Q: The target is a gas vesicle protein from Photobacterium: MEPTKELEQQEELEQQEIALTEVIENIDMELAFLVNLVNKSKSEIGISLNIGGFLVTGMLIGGEKYFKLFGDSFASAFKSEDDIASIQELYKGKSSTYTKEINIDFISYIHLEDAKFYNGNGGPVINHSTLWRGKLSDVSGYFLGNIV

The starting nanobody, numbered sequentially along its chain: QVQLVESGGGSVQAGGSLRLSCAASGNISDFIYVGWFRQAPGKEREGVAALNTKVRTTYYADSVKGRFTVSLDNAKNTVYLQMNSLKPEDTALYYCAAADGNYFYSPLSPDAYDYWGQGTQVTVSA

Modelled complex:
Amino acid sequence: MEPTKELEQQEELEQQEIALTEVIENIDMELAFLVNLVNKSKSEIGISLNIGGFLVTGMLIGGEKYFKLFGDSFASAFKSEDDIASIQELYKGKSSTYTKEINIDFISYIHLEDAKFYNGNGGPVINHSTLWRGKLSDVSGYFLGNIV
Amino acid sequence: QVQLVESGGGSVQAGGSLRLSCAASGNISDFIYVGWFRQAPGKEREGVAALNTKVRTTYYADSVKGRFTVSLDNAKNTVYLQMNSLKPEDTALYYCAAADGNYFYSPLSPDAYDYWGQGTQVTVSA
Repeated sequence: MEPTKELEQQEELEQQEIALTEVIENIDMELAFLVNLVNKSKSEIGISLNIGGFLVTGMLIGGEKYFKLFGDSFASAFKSEDDIASIQELYKGKSSTYTKEINIDFISYIHLEDAKFYNGNGGPVINHSTLWRGKLSDVSGYFLGNIV
Repeated sequence: QVQLVESGGGSVQAGGSLRLSCAASGNISDFIYVGWFRQAPGKEREGVAALNTKVRTTYYADSVKGRFTVSLDNAKNTVYLQMNSLKPEDTALYYCAAADGNYFYSPLSPDAYDYWGQGTQVTVSA
């Protein structure tokens, strides 16, 4: 192996290690484990999260499902068939990254289906459920089960 | 002003098949989502199958995957639910529903749907 290629490979590995370390230091690794399990097994688990002063409750889903659902809904907002197809293809690509063995998104982001928001006084913030994507580093607590 | 009318319900023995139809008074393709929901006695209404009319993607509850198929016939302005390998636990009142919004909802969530039919009964005997 030429020295230049070896140095480039080493630098890339070091940057990946640095990024991973920063994510680990800012997240609850038990929650990240649940997220990773859901991403790999395609399971769905009721969960409630304390984030940003809200209680966010819903079904924990994998990124593959999230981007498929989001992509379908987002593409539907466009009028031209070419635009619809382009958006669908873009989000199919994002969805497929969750079939890879290693993806930093497994420990950076959390995805909910049917998410509902409750404020600090326990009242609902919105009357509808939604797809939701959030940063794991912004979650200050969680428990299993969703509030109906 | 939009009306949805279900038909095709009835009684069938376990292992049998039924096809439900949902006729719309307006153009069914104007809705972003069309779907089938069911409610058994004493239970909450649950999503069964749905279709996004713009991107033509289908969605199914885990309990019916591989047995039920949702489809749309634009020429007949009708949504179908083909139900195969029926089980007693499929017994319920089945509703057709439609949504004209494309806000980022779960396609099998009742919260996503604005228009509802009156329902058609499906009874599956052992």

A: All structures and binding changes here are computed predictions, not observations.

Q: Suppose the first trial swaps in Y33F and F104Y. Binder Y33, in CDR1, grazes the target's D72 and S73. F104, in CDR3, packs against target F70, S73 and F74, its backbone hydrogen-bonding to T130 and L131. Is that an upgrade?

A: No, a large predicted downgrade, so the start remains the working design. No reliable pose emerges to show whether removing one hydroxyl or adding the other matters more.

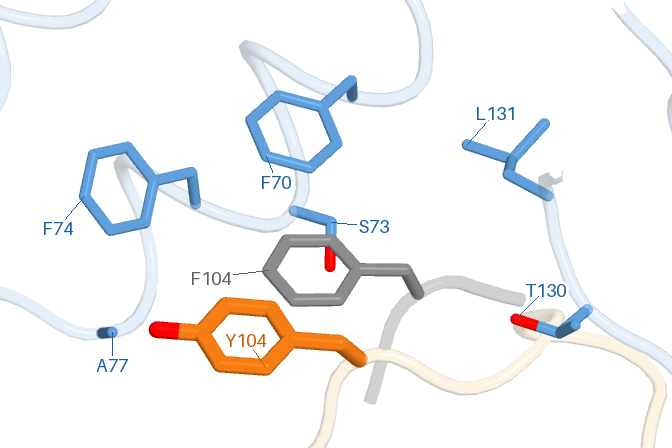
F104Y near target F70, S73 and F74, with the old side chain gray, the new orange and the target blue. Only one of the repeated predictions is pictured each time, with dashes for its possible hydrogen bonds; the text counts only contacts that most of the models share.

Q: In CDR3, S109 brushes target D114 and S129, and D111 brushes K116, H128 and S129. Would S109P with D111G be worth keeping?

A: No, predicted binding declines sharply, and the placement is uncertain. Proline restricts a backbone and glycine loosens it, so the loop may change shape.

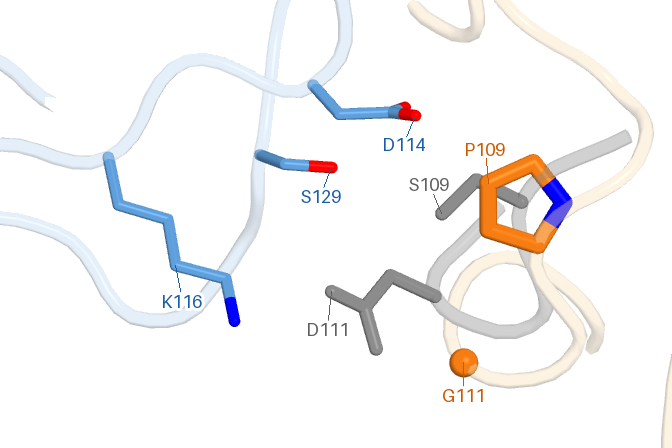
S109P and D111G near target D114, K116 and S129.

Q: CDR1's I32 rests against target S76, and S109 lightly touches D114 and S129. Does I32L with S109G weaken the interaction?

A: Yes, greatly, in the model. L32 only skims S76 and G109 only D114, although binder Y33 gains a hydrogen bond to S73. Looser packing or a floppier CDR3 could be responsible.

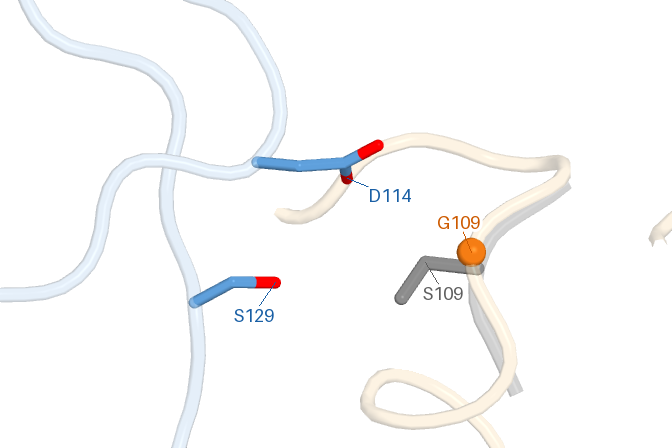
S109G near target D114 and S129.

Q: CDR3's N102 has a backbone hydrogen bond to target S73. How does N102V compare with the working design?

A: It outperforms it in predicted affinity and takes its place. V102 packs against target S73 and A77, binder Y33 and Y103 hydrogen-bond to S73, and Y105 meets T130. A compact nonpolar side chain probably suits these small helix residues.

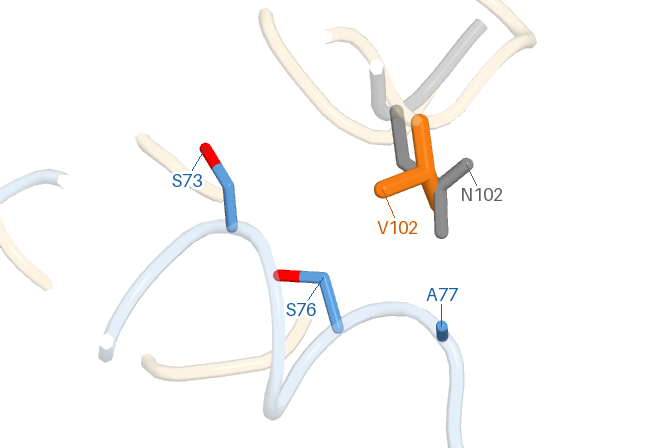
N102V near target S73, S76 and A77.

Q: In CDR2, K54 lies against target S76 and T57 against D72. Would K54F with T57S be an upgrade?

A: No, a large computed downgrade, with no dependable pose. A rigid ring may fit poorly where flexible lysine sat, but this pairing cannot establish that.

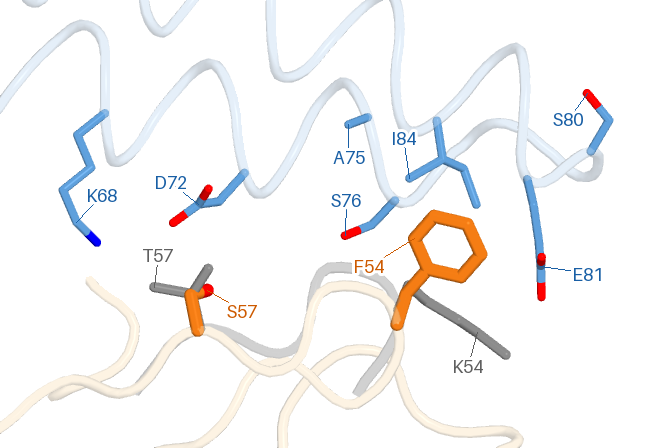
K54F and T57S overlaid on the working design's pose, near target D72 and S76.

Q: Binder Y33 now hydrogen-bonds to target S73, and V102 contacts S73 and A77. Is Y33N with V102F worth adopting?

A: No, modelled binding declines. F102 additionally reaches F74, but N33 makes no lasting contact, and binder Y103 and Y105 lose their holds on S73 and T130, respectively. Asparagine may be too short, or phenylalanine may displace its neighbors.

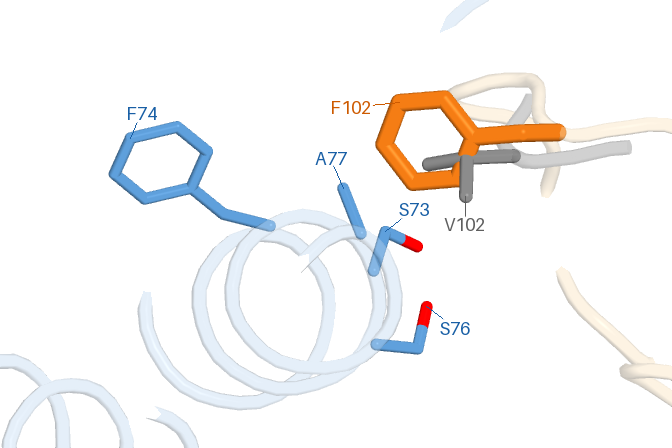
V102F near target S73, F74 and A77.

Q: CDR2's V55 nestles against target D72 and Q88. Does V55Y weaken the interaction?

A: Yes, the prediction is much weaker and offers no trustworthy pose. Tyrosine is probably too bulky for the space that valine fills.

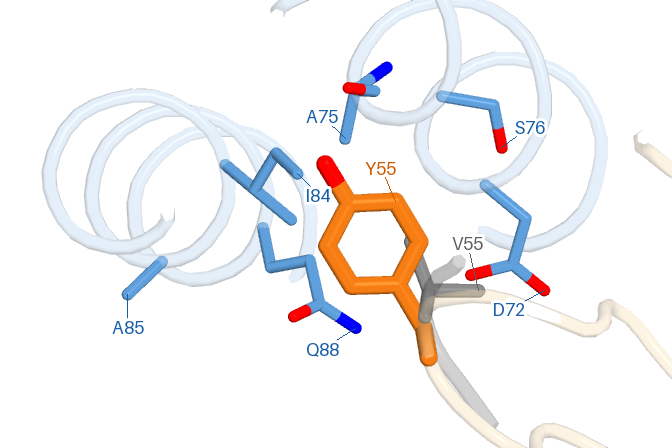
V55Y overlaid on the working design's pose, near target D72 and Q88.

Q: CDR2's Y59 packs against target L69 and D72 and hydrogen-bonds to D72, while F104 sits against F70, S73 and F74. How does Y59D with F104Y compare?

A: Its predicted affinity falls short. Y104 keeps phenylalanine's contacts, and binder T57 gains a hydrogen bond to D72. D59 forms a salt bridge with target K68 but puts negative charge beside D72. That repulsion and the lost packing plausibly outweigh the bridge.

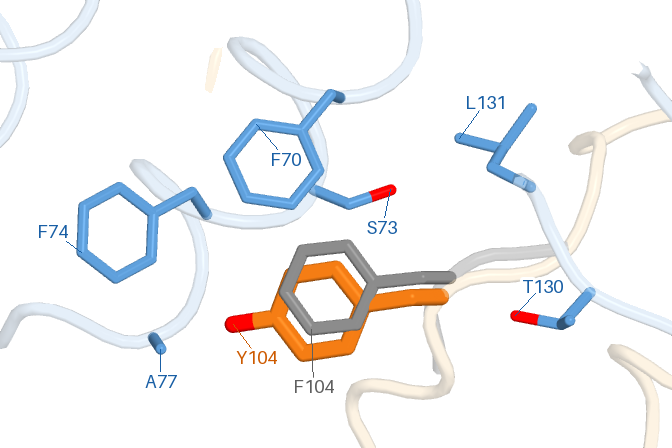
F104Y near target F70, S73, F74, T130 and L131.

Q: Suppose K54H and V102R go in, where binder K54 touches target S76 and V102 touches S73 and A77. An upgrade?

A: No, a predicted downgrade. H54 stays against S76 and hydrogen-bonds to its backbone, but R102 finds no stable partner. Binder Y103 loses its bond to S73, and Y105 its bond to H128 and packing on T130. A long, charged residue seems ill suited to valine's spot.

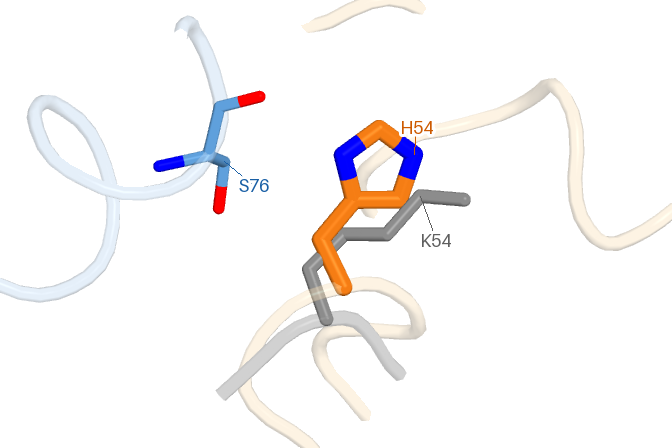
K54H near target S76.

Q: Binder T57 leans on target D72, and the backbone of CDR3's Y103 hydrogen-bonds to S73. Would T57S with Y103R be worth keeping?

A: Yes, computed binding improves, making this the working design. S57 hydrogen-bonds to D72, and R103 retains the backbone bond. Serine may aim its hydroxyl more freely, and arginine may complement an acidic target, but neither is isolated. This also casts suspicion on K54F in the earlier pairing.

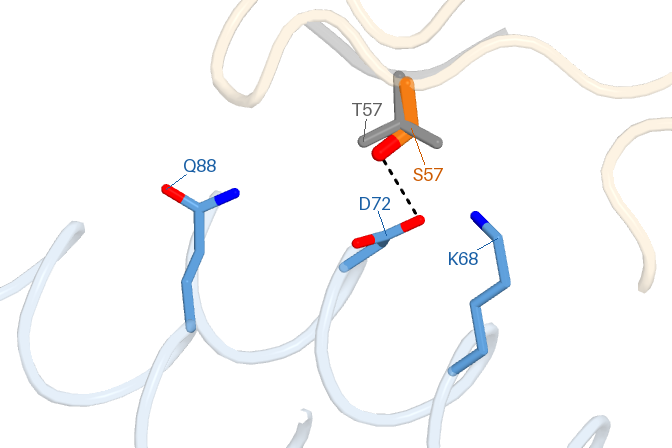
T57S near target K68, D72 and Q88.

Q: Binder I32 now just grazes target S76, while Y59 contacts L69 and hydrogen-bonds to D72. Does I32V with Y59N weaken the interaction?

A: Yes, it is predicted to. V32 still grazes S76, but N59 only brushes K68 and L69. Asparagine likely lacks the reach to replace tyrosine's contacts.

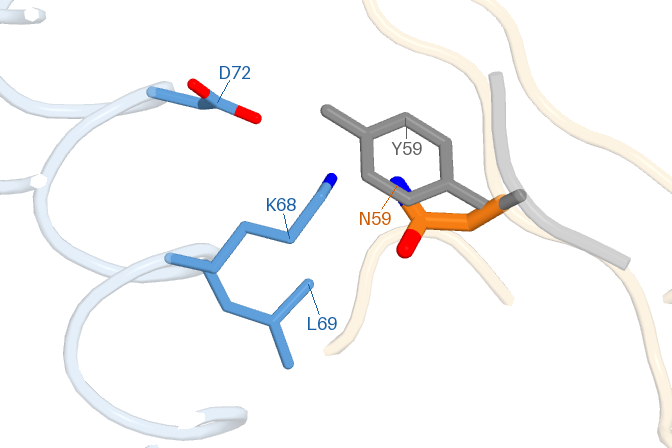
Y59N near target K68, L69 and D72.

Q: CDR2's R56 has no consistent target contact, and CDR3's Y105 packs against and hydrogen-bonds to target H128. How does R56K with Y105R compare?

A: It comes out ahead in predicted affinity, and both replacements join the working design. K56 also stays clear of the target. R105 keeps both interactions with H128 and adds packing against S129. That extra contact with the target's loop may help, though the credit cannot be divided.

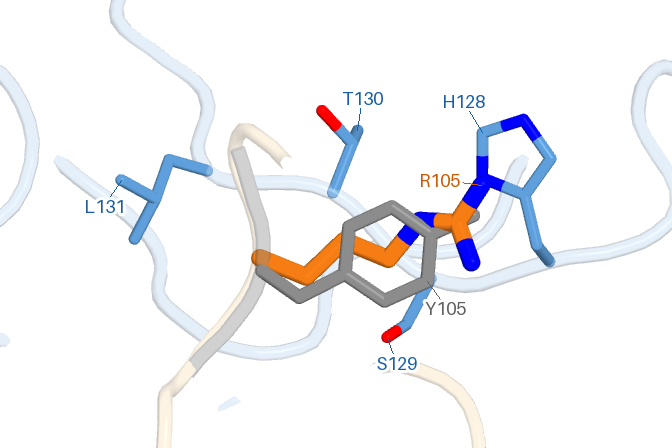
Y105R near target H128 and S129.

Q: Suppose Y59H and R105L replace the binder's contacts with target L69 and D72, and with H128 and S129, respectively. An upgrade?

A: No, a large modelled downgrade. H59 scarcely reaches D72, L105 packs against S129 and T130 without bonding to H128, and binder D111 loses a hydrogen bond to S129's backbone. Weakening both the helix and loop contacts probably compounds the cost.

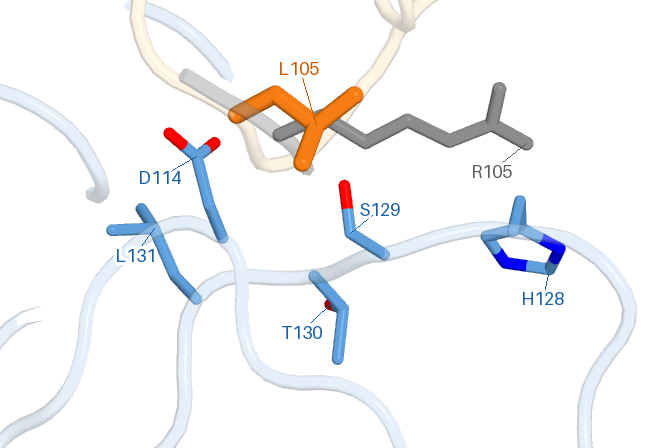
R105L near target H128, S129 and T130.

Q: Would Y59M with S109N be worth keeping, given that binder Y59 holds target L69 and D72, while S109 skims D114 and S129?

A: No, predicted binding declines. N109 hydrogen-bonds to D114 and S129, and binder V55 picks up A75, but D111 loses its bonds to S129. M59 keeps L69 yet cannot bond to D72. The new contacts apparently do not repay the losses.

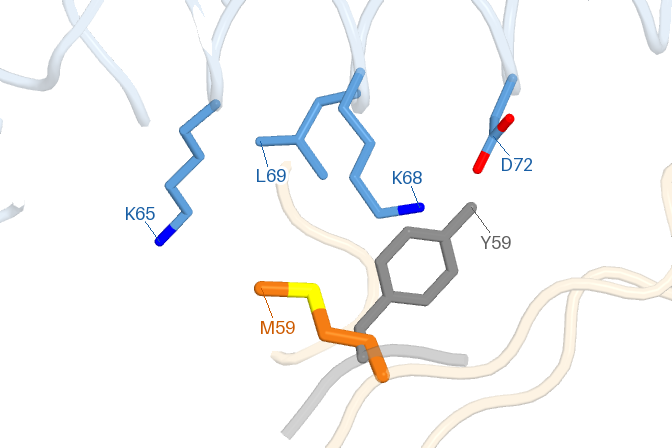
Y59M near target K68, L69 and D72.

Q: Binder F104 packs against target F70, S73 and F74, with backbone bonds to T130 and L131. Does F104R weaken the interaction?

A: Yes, severely, by prediction. The backbone bonds survive and binder Y59 gains contact with D72, but the ring's packing disappears, along with Y33's bond to S73. The target's two phenylalanines likely need an aromatic partner rather than a charge.

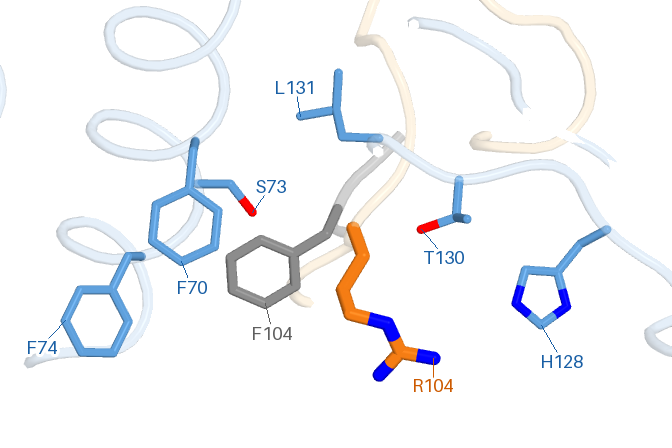
F104R near target F70, S73 and F74.

Q: CDR2's N52 hydrogen-bonds to target S76. How does N52T compare with the working design?

A: It falls far short in computed affinity. T52 has no persistent target contact. Threonine is polar too, but its shorter, branched side chain probably cannot reach S76.

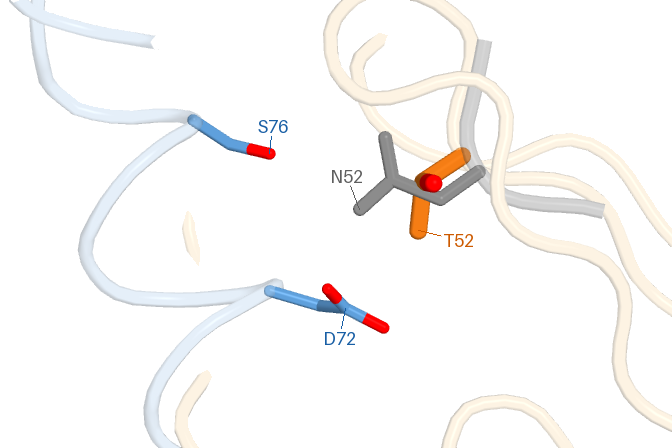
N52T near target D72 and S76.

Q: Suppose F104L and R105Y go in, where binder F104 meets target F70, S73 and F74, and R105 meets H128 and S129. An upgrade?

A: No, a predicted downgrade. L104 only grazes S73 and loses the backbone bonds, while Y105 brushes S73, T130 and L131. Binder I32 gains packing on S76, but V102 lets go of S73. Tyrosine served at 105 earlier, suggesting that leucine fails to anchor the loop.

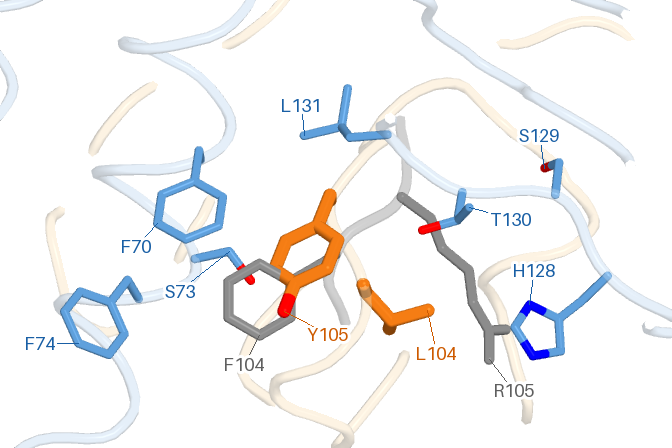
F104L and R105Y near target F70, F74, H128 and T130.

Q: Is R105S worth adopting, given binder R105's hydrogen bond to target H128 and its packing against H128 and S129?

A: Not especially; predicted binding barely changes, and R105 stays. S105 hydrogen-bonds to S129's backbone instead, while binder F104 loses its bond to T130. Arginine's length and charge therefore seem dispensable.

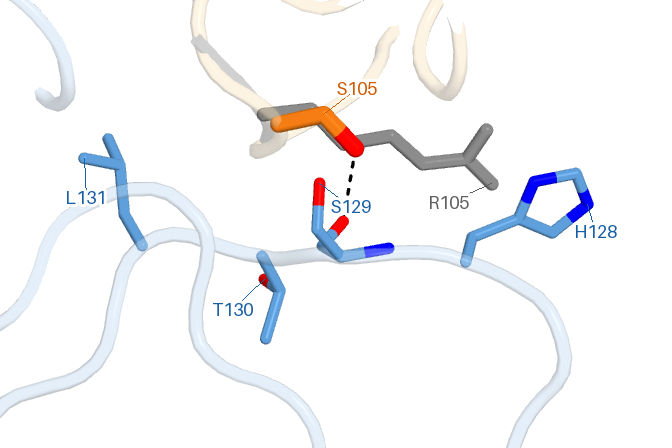
R105S near target H128, S129 and T130.

Q: Which design is best overall?

A: The one carrying R56K, T57S, N102V, Y103R and Y105R, which is predicted to bind far better than the start, with a confidently modelled interface.

Its sequence: QVQLVESGGGSVQAGGSLRLSCAASGNISDFIYVGWFRQAPGKEREGVAALNTKVKSTYYADSVKGRFTVSLDNAKNTVYLQMNSLKPEDTALYYCAAADGVRFRSPLSPDAYDYWGQGTQVTVSA

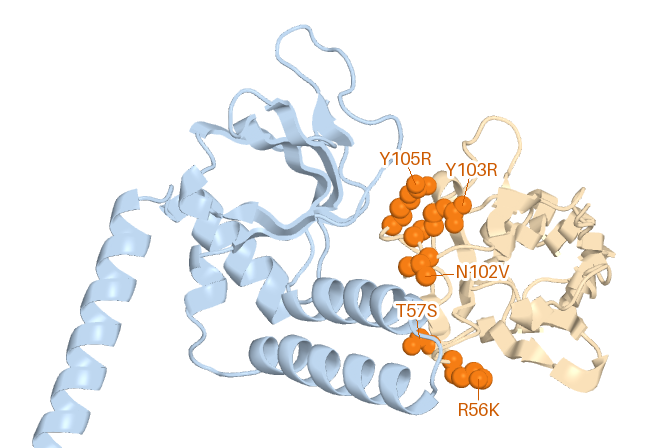
The final complex, with the target pale blue, the binder pale orange and the changed side chains as orange spheres.

Q: What does this target want from a binder?

A: The predictions favor gripping the target's helix from L69 to A77 together with its H128 to L131 loop. Binder F104 links the two, its ring against F70 and F74 and its backbone bonded to the loop. Compact, nonpolar side chains suit binder positions 55 and 102. Hydrogen bonds run from binder N52 to target S76, Y33 to S73, and S57 and Y59 to D72. Every variant lacking Y59 fares worse, although each carries another replacement too.

Binder position 105 is more forgiving, accepting arginine or serine, both hydrogen-bonding to the target's loop, where D111 also holds S129. Binder S106 and P107 contact E113 and L69, but are untested.

The predictions discourage bulk at binder position 55, threonine at 52 and arginine at 104. Less certainly, from paired replacements, they disfavor large residues at 102, negative charge beside target D72, and glycine or proline around binder positions 109 and 111.